User: The target is a bacterial DUF2283 domain-containing protein.

Target sequence: MKFTYDPEADAAYFRLSKTRPQAAVEVREGVILHVTEHDKIVGIEILDAKSRLPIPALMKSPVADGAHSH

Starting binder: SKRVEEVRRRAEEKLSKRGVYIKDVFKEKEDEEIFVELLAELYEIGKKEEMSPYALARKVRKRLSKAVPSLSEEVLDRAQEVARKALSLLQ

Here is the predicted structure of the unmutated complex.
């Protein structure tokens, strides 16, 4: 799992899979699921992210699959 | 320029099937051309980065506002939604 933040869009992205998404679906205002053809969730995108997520802490934290780096 | 014109052609083709027209958003042709250039830029960025049409459209809006400061919030709201729709349809 990887985390990125785009300050221009104020958008945070949680990459859950290396599989390329086929669609992006807004399930709630500012909550977007990146999905494949079988509704498999490969990413989560959060808009207005600065006000909704601890962006500084997420930017410092290593977010890696299989790692216990907390 | 060829790249920009191809993105414009594809976007206009897909948008028109939904009754949406880029020309209807802007009063000035110059502003429309700036929007199309930004749309093409963010389309290319979206191919390389894992960003939704929603996030990419926010970038289009922000860059358009900086390039044409005289645009009203109403026009920017419309431009953002048209950009979101176009980028979604181009995927």

Model: All structures and binding outcomes discussed here are computed predictions, and none is a measurement.

User: Step 1 mutates the binder's Arg58 to Glu and Lys59 to Arg. What happens?

Model: In helix 3, Arg58 touches target Ala9 and Leu47 and forms a salt bridge with Asp48, while Lys59 pairs with target Asp6 and Glu8. Predicted affinity is much lower, with no reliable binding pose. Glutamate probably repels this acidic patch, though the two mutations are not separated.

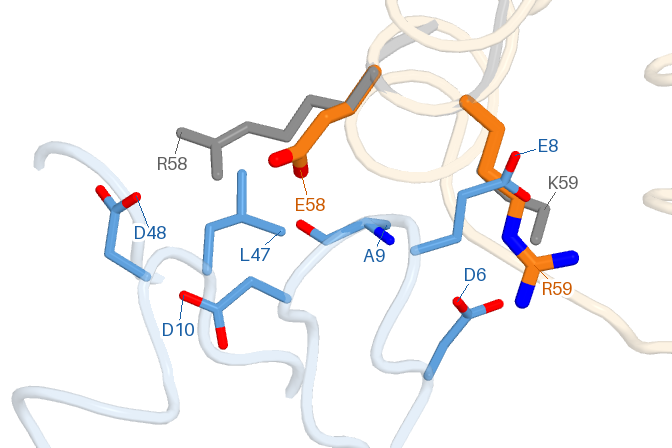
Arg58 to Glu and Lys59 to Arg, overlaid on the parent's pose near target Glu8 and Asp48, with old side chains gray, new ones orange and target residues blue. Throughout, dashed lines are the polar contacts of just the one model drawn; a bond that most other predictions lack is treated as absent in the text.

User: Step 2 tries Ile45 to Lys and Glu50 to Gly.

Model: Ile45, in helix 2, has no stable target contact, while the loop residue Glu50 lies against target Tyr13 and pairs with Arg15. Predicted affinity is lower. The binder's placement becomes uncertain, perhaps because glycine loosens the loop, but either mutation could be responsible.

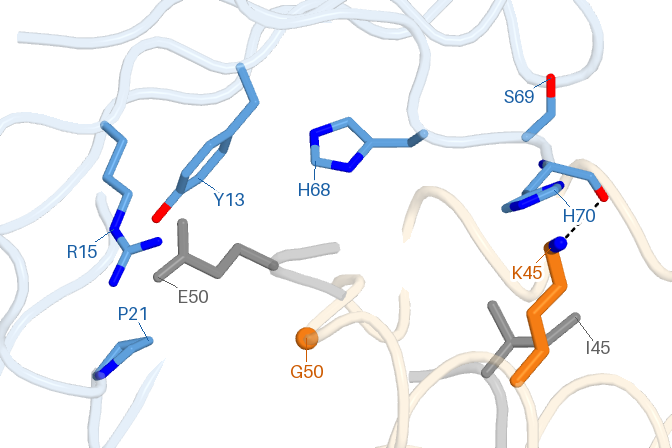
Ile45 to Lys and Glu50 to Gly, with target Tyr13, Arg15 and His70.

User: What about Met51 to Gln, Arg58 to Met and Lys62 to Asn?

Model: Met51 touches target Asp6, Arg58 pairs with target Asp48, and Lys62 rests against target Glu8. The combination gives much lower predicted affinity and no dependable pose. Removing two positive charges facing an acidic surface is a plausible cause.

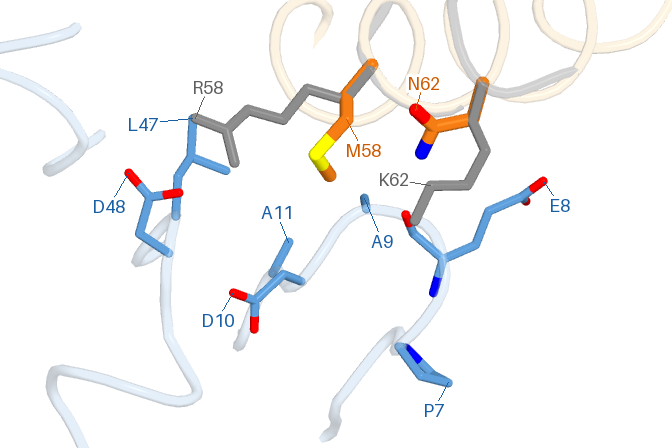
Arg58 to Met and Lys62 to Asn, overlaid on the parent's pose near target Glu8 and Asp48.

User: And Glu50 to His alone?

Model: This replaces the binder's partner for target Tyr13 and Arg15. Predicted affinity is about the same, so the starting design remains the parent. His50 only grazes target Arg20, while binder Tyr54 gains contact with target Leu47. The Arg15 salt bridge therefore seems dispensable.

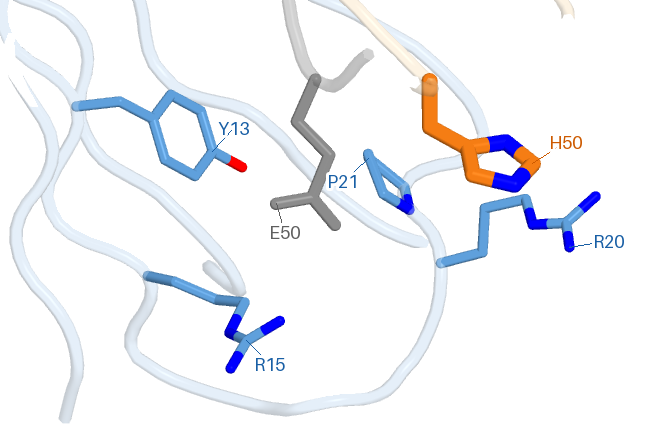
Glu50 to His, with target Tyr13, Arg15 and Arg20.

User: Step 5 pairs Ser52 to His with Arg58 to Tyr.

Model: Ser52, in the loop, touches target Ile32 and hydrogen-bonds to Glu45, and Arg58 engages target Ala9, Leu47 and Asp48. Predicted affinity is much lower, and no convincing complex emerges. Crowding at position 52, lost charge at 58, or both could explain it.

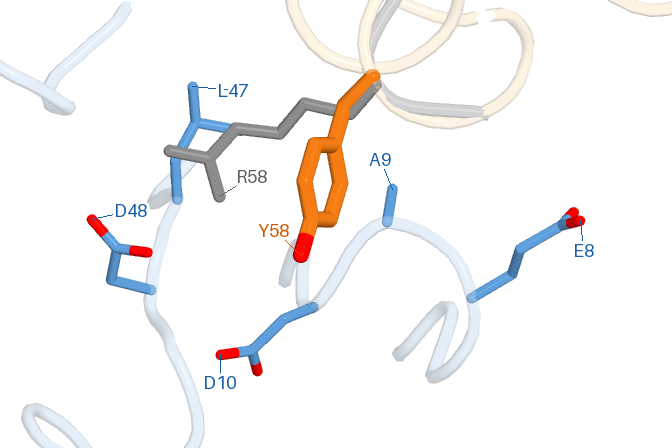
Arg58 to Tyr, overlaid on the parent's pose near target Ala9, Leu47 and Asp48.

User: What does Ser52 to Gly do?

Model: It removes the hydroxyl that bonds to target Glu45. Predicted affinity is higher, and this design becomes the parent. Gly52 only brushes target Tyr13, His34 and Glu45, but backbone hydrogen bonds appear between binder Glu50 and target Thr4, and between binder Tyr54 and target Glu45. Glycine probably lets the loop settle closer to the target's strands.

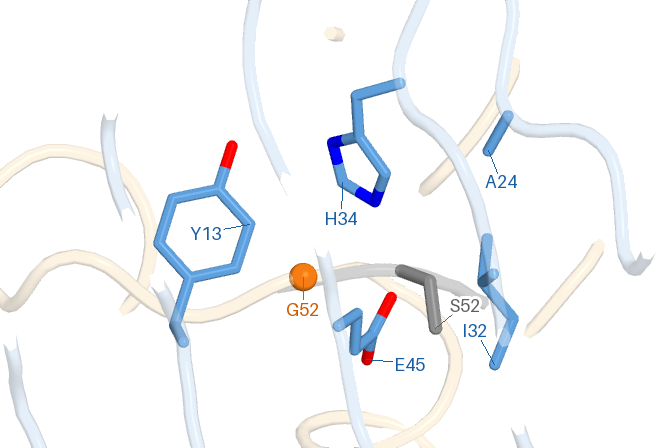
Ser52 to Gly, with target Tyr13, His34 and Glu45.

User: Step 7 is Gly52 to Lys with Lys62 to Asn.

Model: Gly52 sits lightly against those strands, and Lys62 hydrogen-bonds to the backbone of target Glu8. The result is much lower predicted affinity, without a reliable pose. Lysine may not fit at 52 despite the nearby target Glu45, and losing Lys62 may add to the cost.

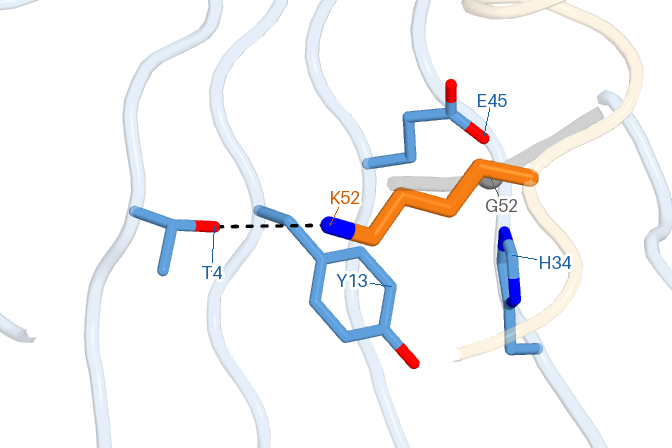
Gly52 to Lys, with target Thr4, Tyr13, His34 and Glu45.

User: How about Glu50 to Gly, Gly52 to Ser and Leu56 to Ala?

Model: In the parent, Glu50 contacts target Thr4 and Arg15, Gly52 skims target Glu45, and Leu56 in helix 3 has no stable target contact. Predicted affinity is lower. Ser52 bonds to target Glu45, but the binder shifts, Gly50 disengages, and binder Tyr54 loses its backbone bond to Glu45. Serine probably undoes the close fit.

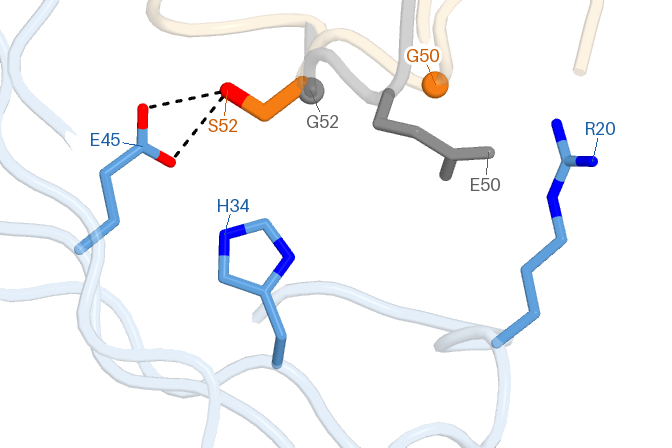
Glu50 to Gly and Gly52 to Ser near target Arg20, His34 and Glu45, with the parent overlaid on the new pose.

User: And Glu50 to Gly with Gly52 to Ser, keeping Leu56?

Model: The same loop contacts with target Thr4, Arg15 and Glu45 are involved. Again, predicted affinity is lower than the parent's. The same contacts disappear, so the Leu56 mutation is not needed for the decline.

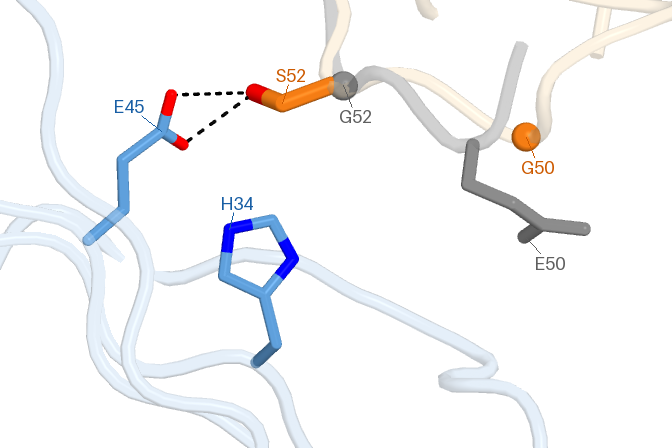
Glu50 to Gly and Gly52 to Ser near target His34 and Glu45, with the parent overlaid on the new pose.

User: Step 10 brings Glu50 to Met and Pro53 to Tyr.

Model: Glu50 contacts target Thr4 and Arg15, while Pro53, in helix 3, scarcely reaches target Ala24, His34 and Glu45. Predicted affinity is higher, and both mutations join the parent. Met50 lies across target Lys2, Phe3, Thr4, Tyr13 and Arg15, keeping the backbone bond to Thr4. Tyr53 rests on target Ala24 and His34 and forms a backbone bond with Glu45, plausibly through the amide hydrogen that proline lacks. Both may help by burying more surface.

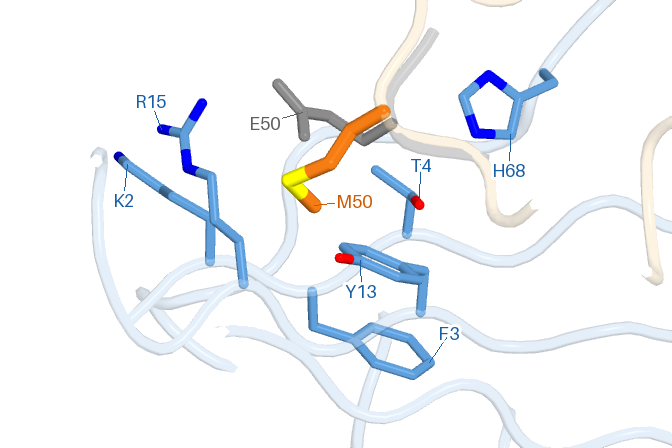
Glu50 to Met, with target Lys2, Phe3, Thr4, Tyr13 and Arg15.

User: What follows from Arg9 to Lys, Met50 to Phe and Gly52 to Ser?

Model: Arg9, in helix 1, has no stable target contact, Met50 spans the target's Thr4 patch, and Gly52 skims target Glu45. Predicted affinity is much lower. Phe50 reaches only target Tyr13 and Arg15, and Ser52 bonds to target Glu45 while binder Tyr53 loses that partner and His34. The rigid ring, the serine, or both may hold the loop away.

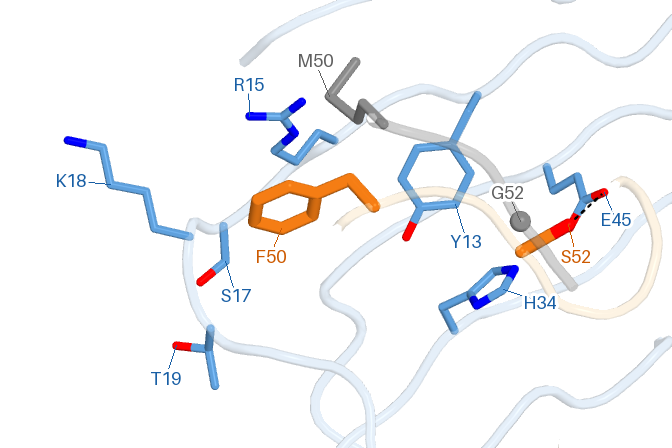
Met50 to Phe and Gly52 to Ser, with target Tyr13, Arg15 and Glu45.

User: Step 12 combines Met50 to Lys, Met51 to Ile and Tyr53 to Pro.

Model: Met50 covers the target's Thr4 patch, Met51 touches target Asp6, and Tyr53 engages target Ala24, His34 and Glu45. Predicted affinity ends up much lower. The binder docks differently, with Lys50 pairing with target Glu29 and Asp48, and Pro53 against target Ala9 and Ala11. The original arrangement has probably lost too much packing to hold.

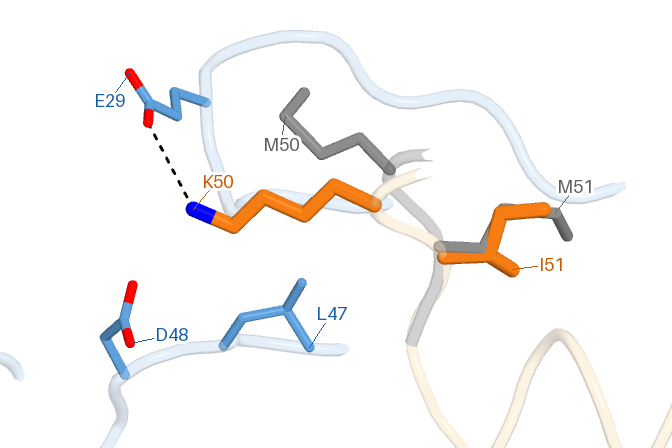
Met50 to Lys and Met51 to Ile near target Glu29, Leu47 and Asp48, with the parent overlaid on the new pose.

User: And Gly52 to Arg by itself?

Model: Gly52 makes only glancing contact with target Tyr13, His34 and Glu45. With arginine, predicted affinity is much lower and the pose is unresolved. This single mutation suggests there is no room for a long side chain.

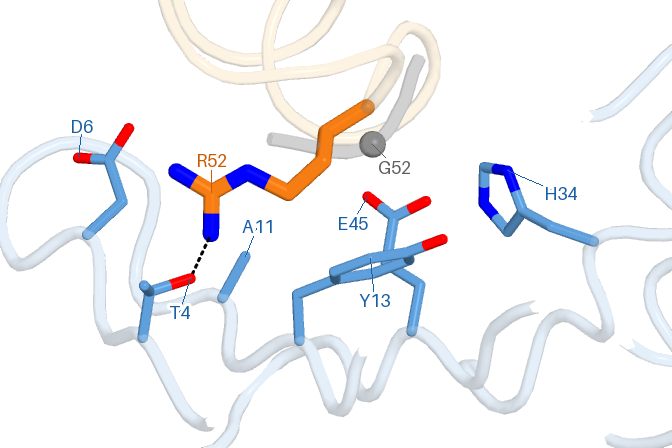
Gly52 to Arg, with target Tyr13, His34 and Glu45.

User: Step 14 tries Leu38 to Ile, Met50 to Gly and Met51 to Ile.

Model: Leu38, in helix 2, has no stable target contact, while the methionines meet the target's Thr4 patch and Asp6. Predicted affinity is much lower. Gly50 just grazes target Tyr13, and Ile51 hardly reaches Asp6, so lost loop packing is the likely cause.

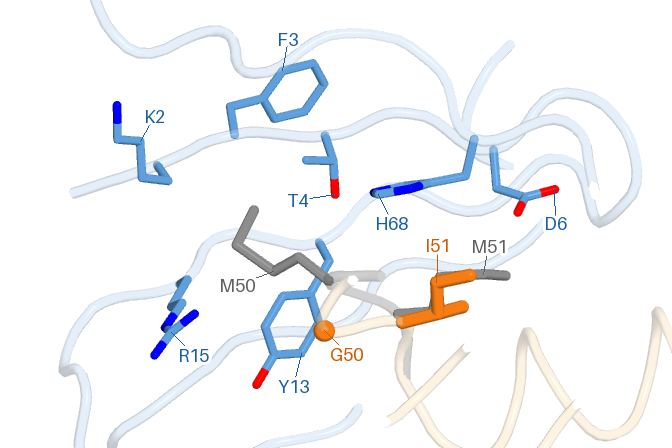
Met50 to Gly and Met51 to Ile, with target Thr4, Asp6 and Tyr13.

User: What about Arg10 to Glu, Leu39 to Tyr and Leu89 to Pro?

Model: These sit in helix 1, helix 2 and the binder's tail, none in steady contact with the target. Predicted affinity is higher, making this the new parent. Pro89 meets target Gln22 and Ala23, and binder Tyr53 reaches target Pro21, although binder Met51 leaves target Asp6. The added packing may help, but Glu10 and Tyr39 could also act indirectly.

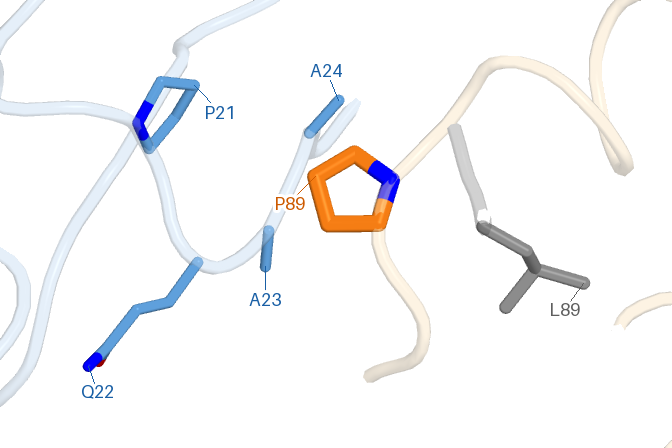
Leu89 to Pro, with target Pro21, Gln22, Ala23 and Ala24.

User: Step 16 is Met50 to Gly, Val68 to Ile and Pro89 to Leu.

Model: Met50 covers the target's Thr4 patch and has a backbone bond with target His68, binder Val68 has no stable target contact, and Pro89 touches target Gln22 and Ala23. Predicted affinity is much lower. Gly50 only brushes target Tyr13 and Arg15, and Leu89 disengages, so both losses probably contribute.

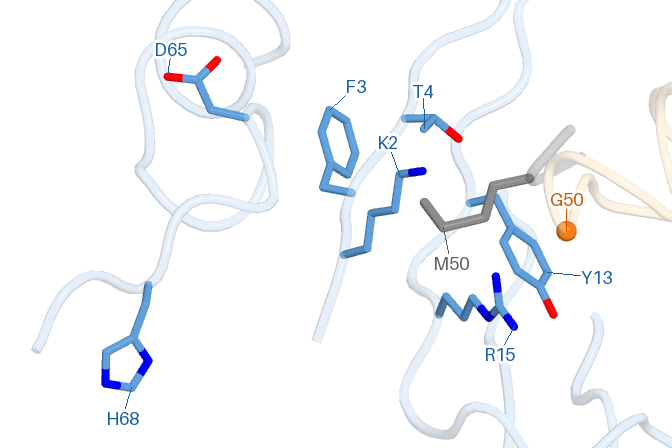
Met50 to Gly, with target Thr4, Tyr13, Arg15 and His68.

User: Which design is best overall, and what does this target want?

Model: The step 15 design has much higher predicted affinity than the start. It carries Arg10 to Glu, Leu39 to Tyr, Glu50 to Met, Ser52 to Gly, Pro53 to Tyr and Leu89 to Pro.

Its sequence: SKRVEEVRREAEEKLSKRGVYIKDVFKEKEDEEIFVELYAELYEIGKKEMMGYYALARKVRKRLSKAVPSLSEEVLDRAQEVARKALSPLQ

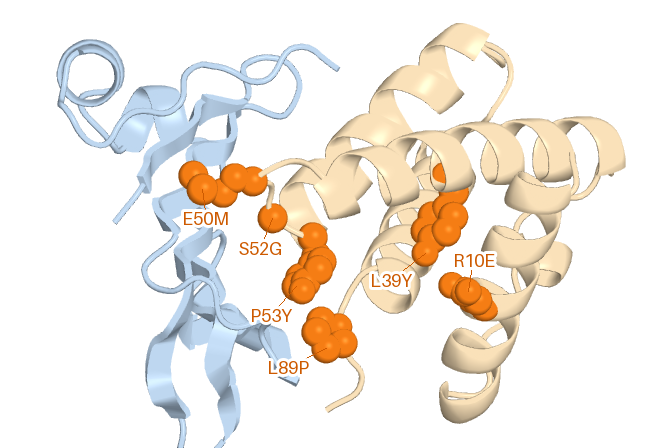
The final complex, with the target pale blue, the binder pale orange and mutated side chains as orange spheres.

The predictions favor a binder loop that lies close to the target's strands, with flexible, hydrophobic methionine at 50 and glycine at 52. Tyrosines at 53 and 54 supply aromatic packing, while positions 53 to 55 make backbone bonds with target Glu45. Positive side chains at 58, 59, 62 and 63 complement target Asp6, Glu8 and Asp48, and proline at 89 adds contact with target Gln22 and Ala23.

The predictions most clearly disfavor anything larger than glycine among the residues tried at 52. They also argue against replacing Arg58 or putting glycine, lysine or phenylalanine at 50, although those mutations appear only alongside others.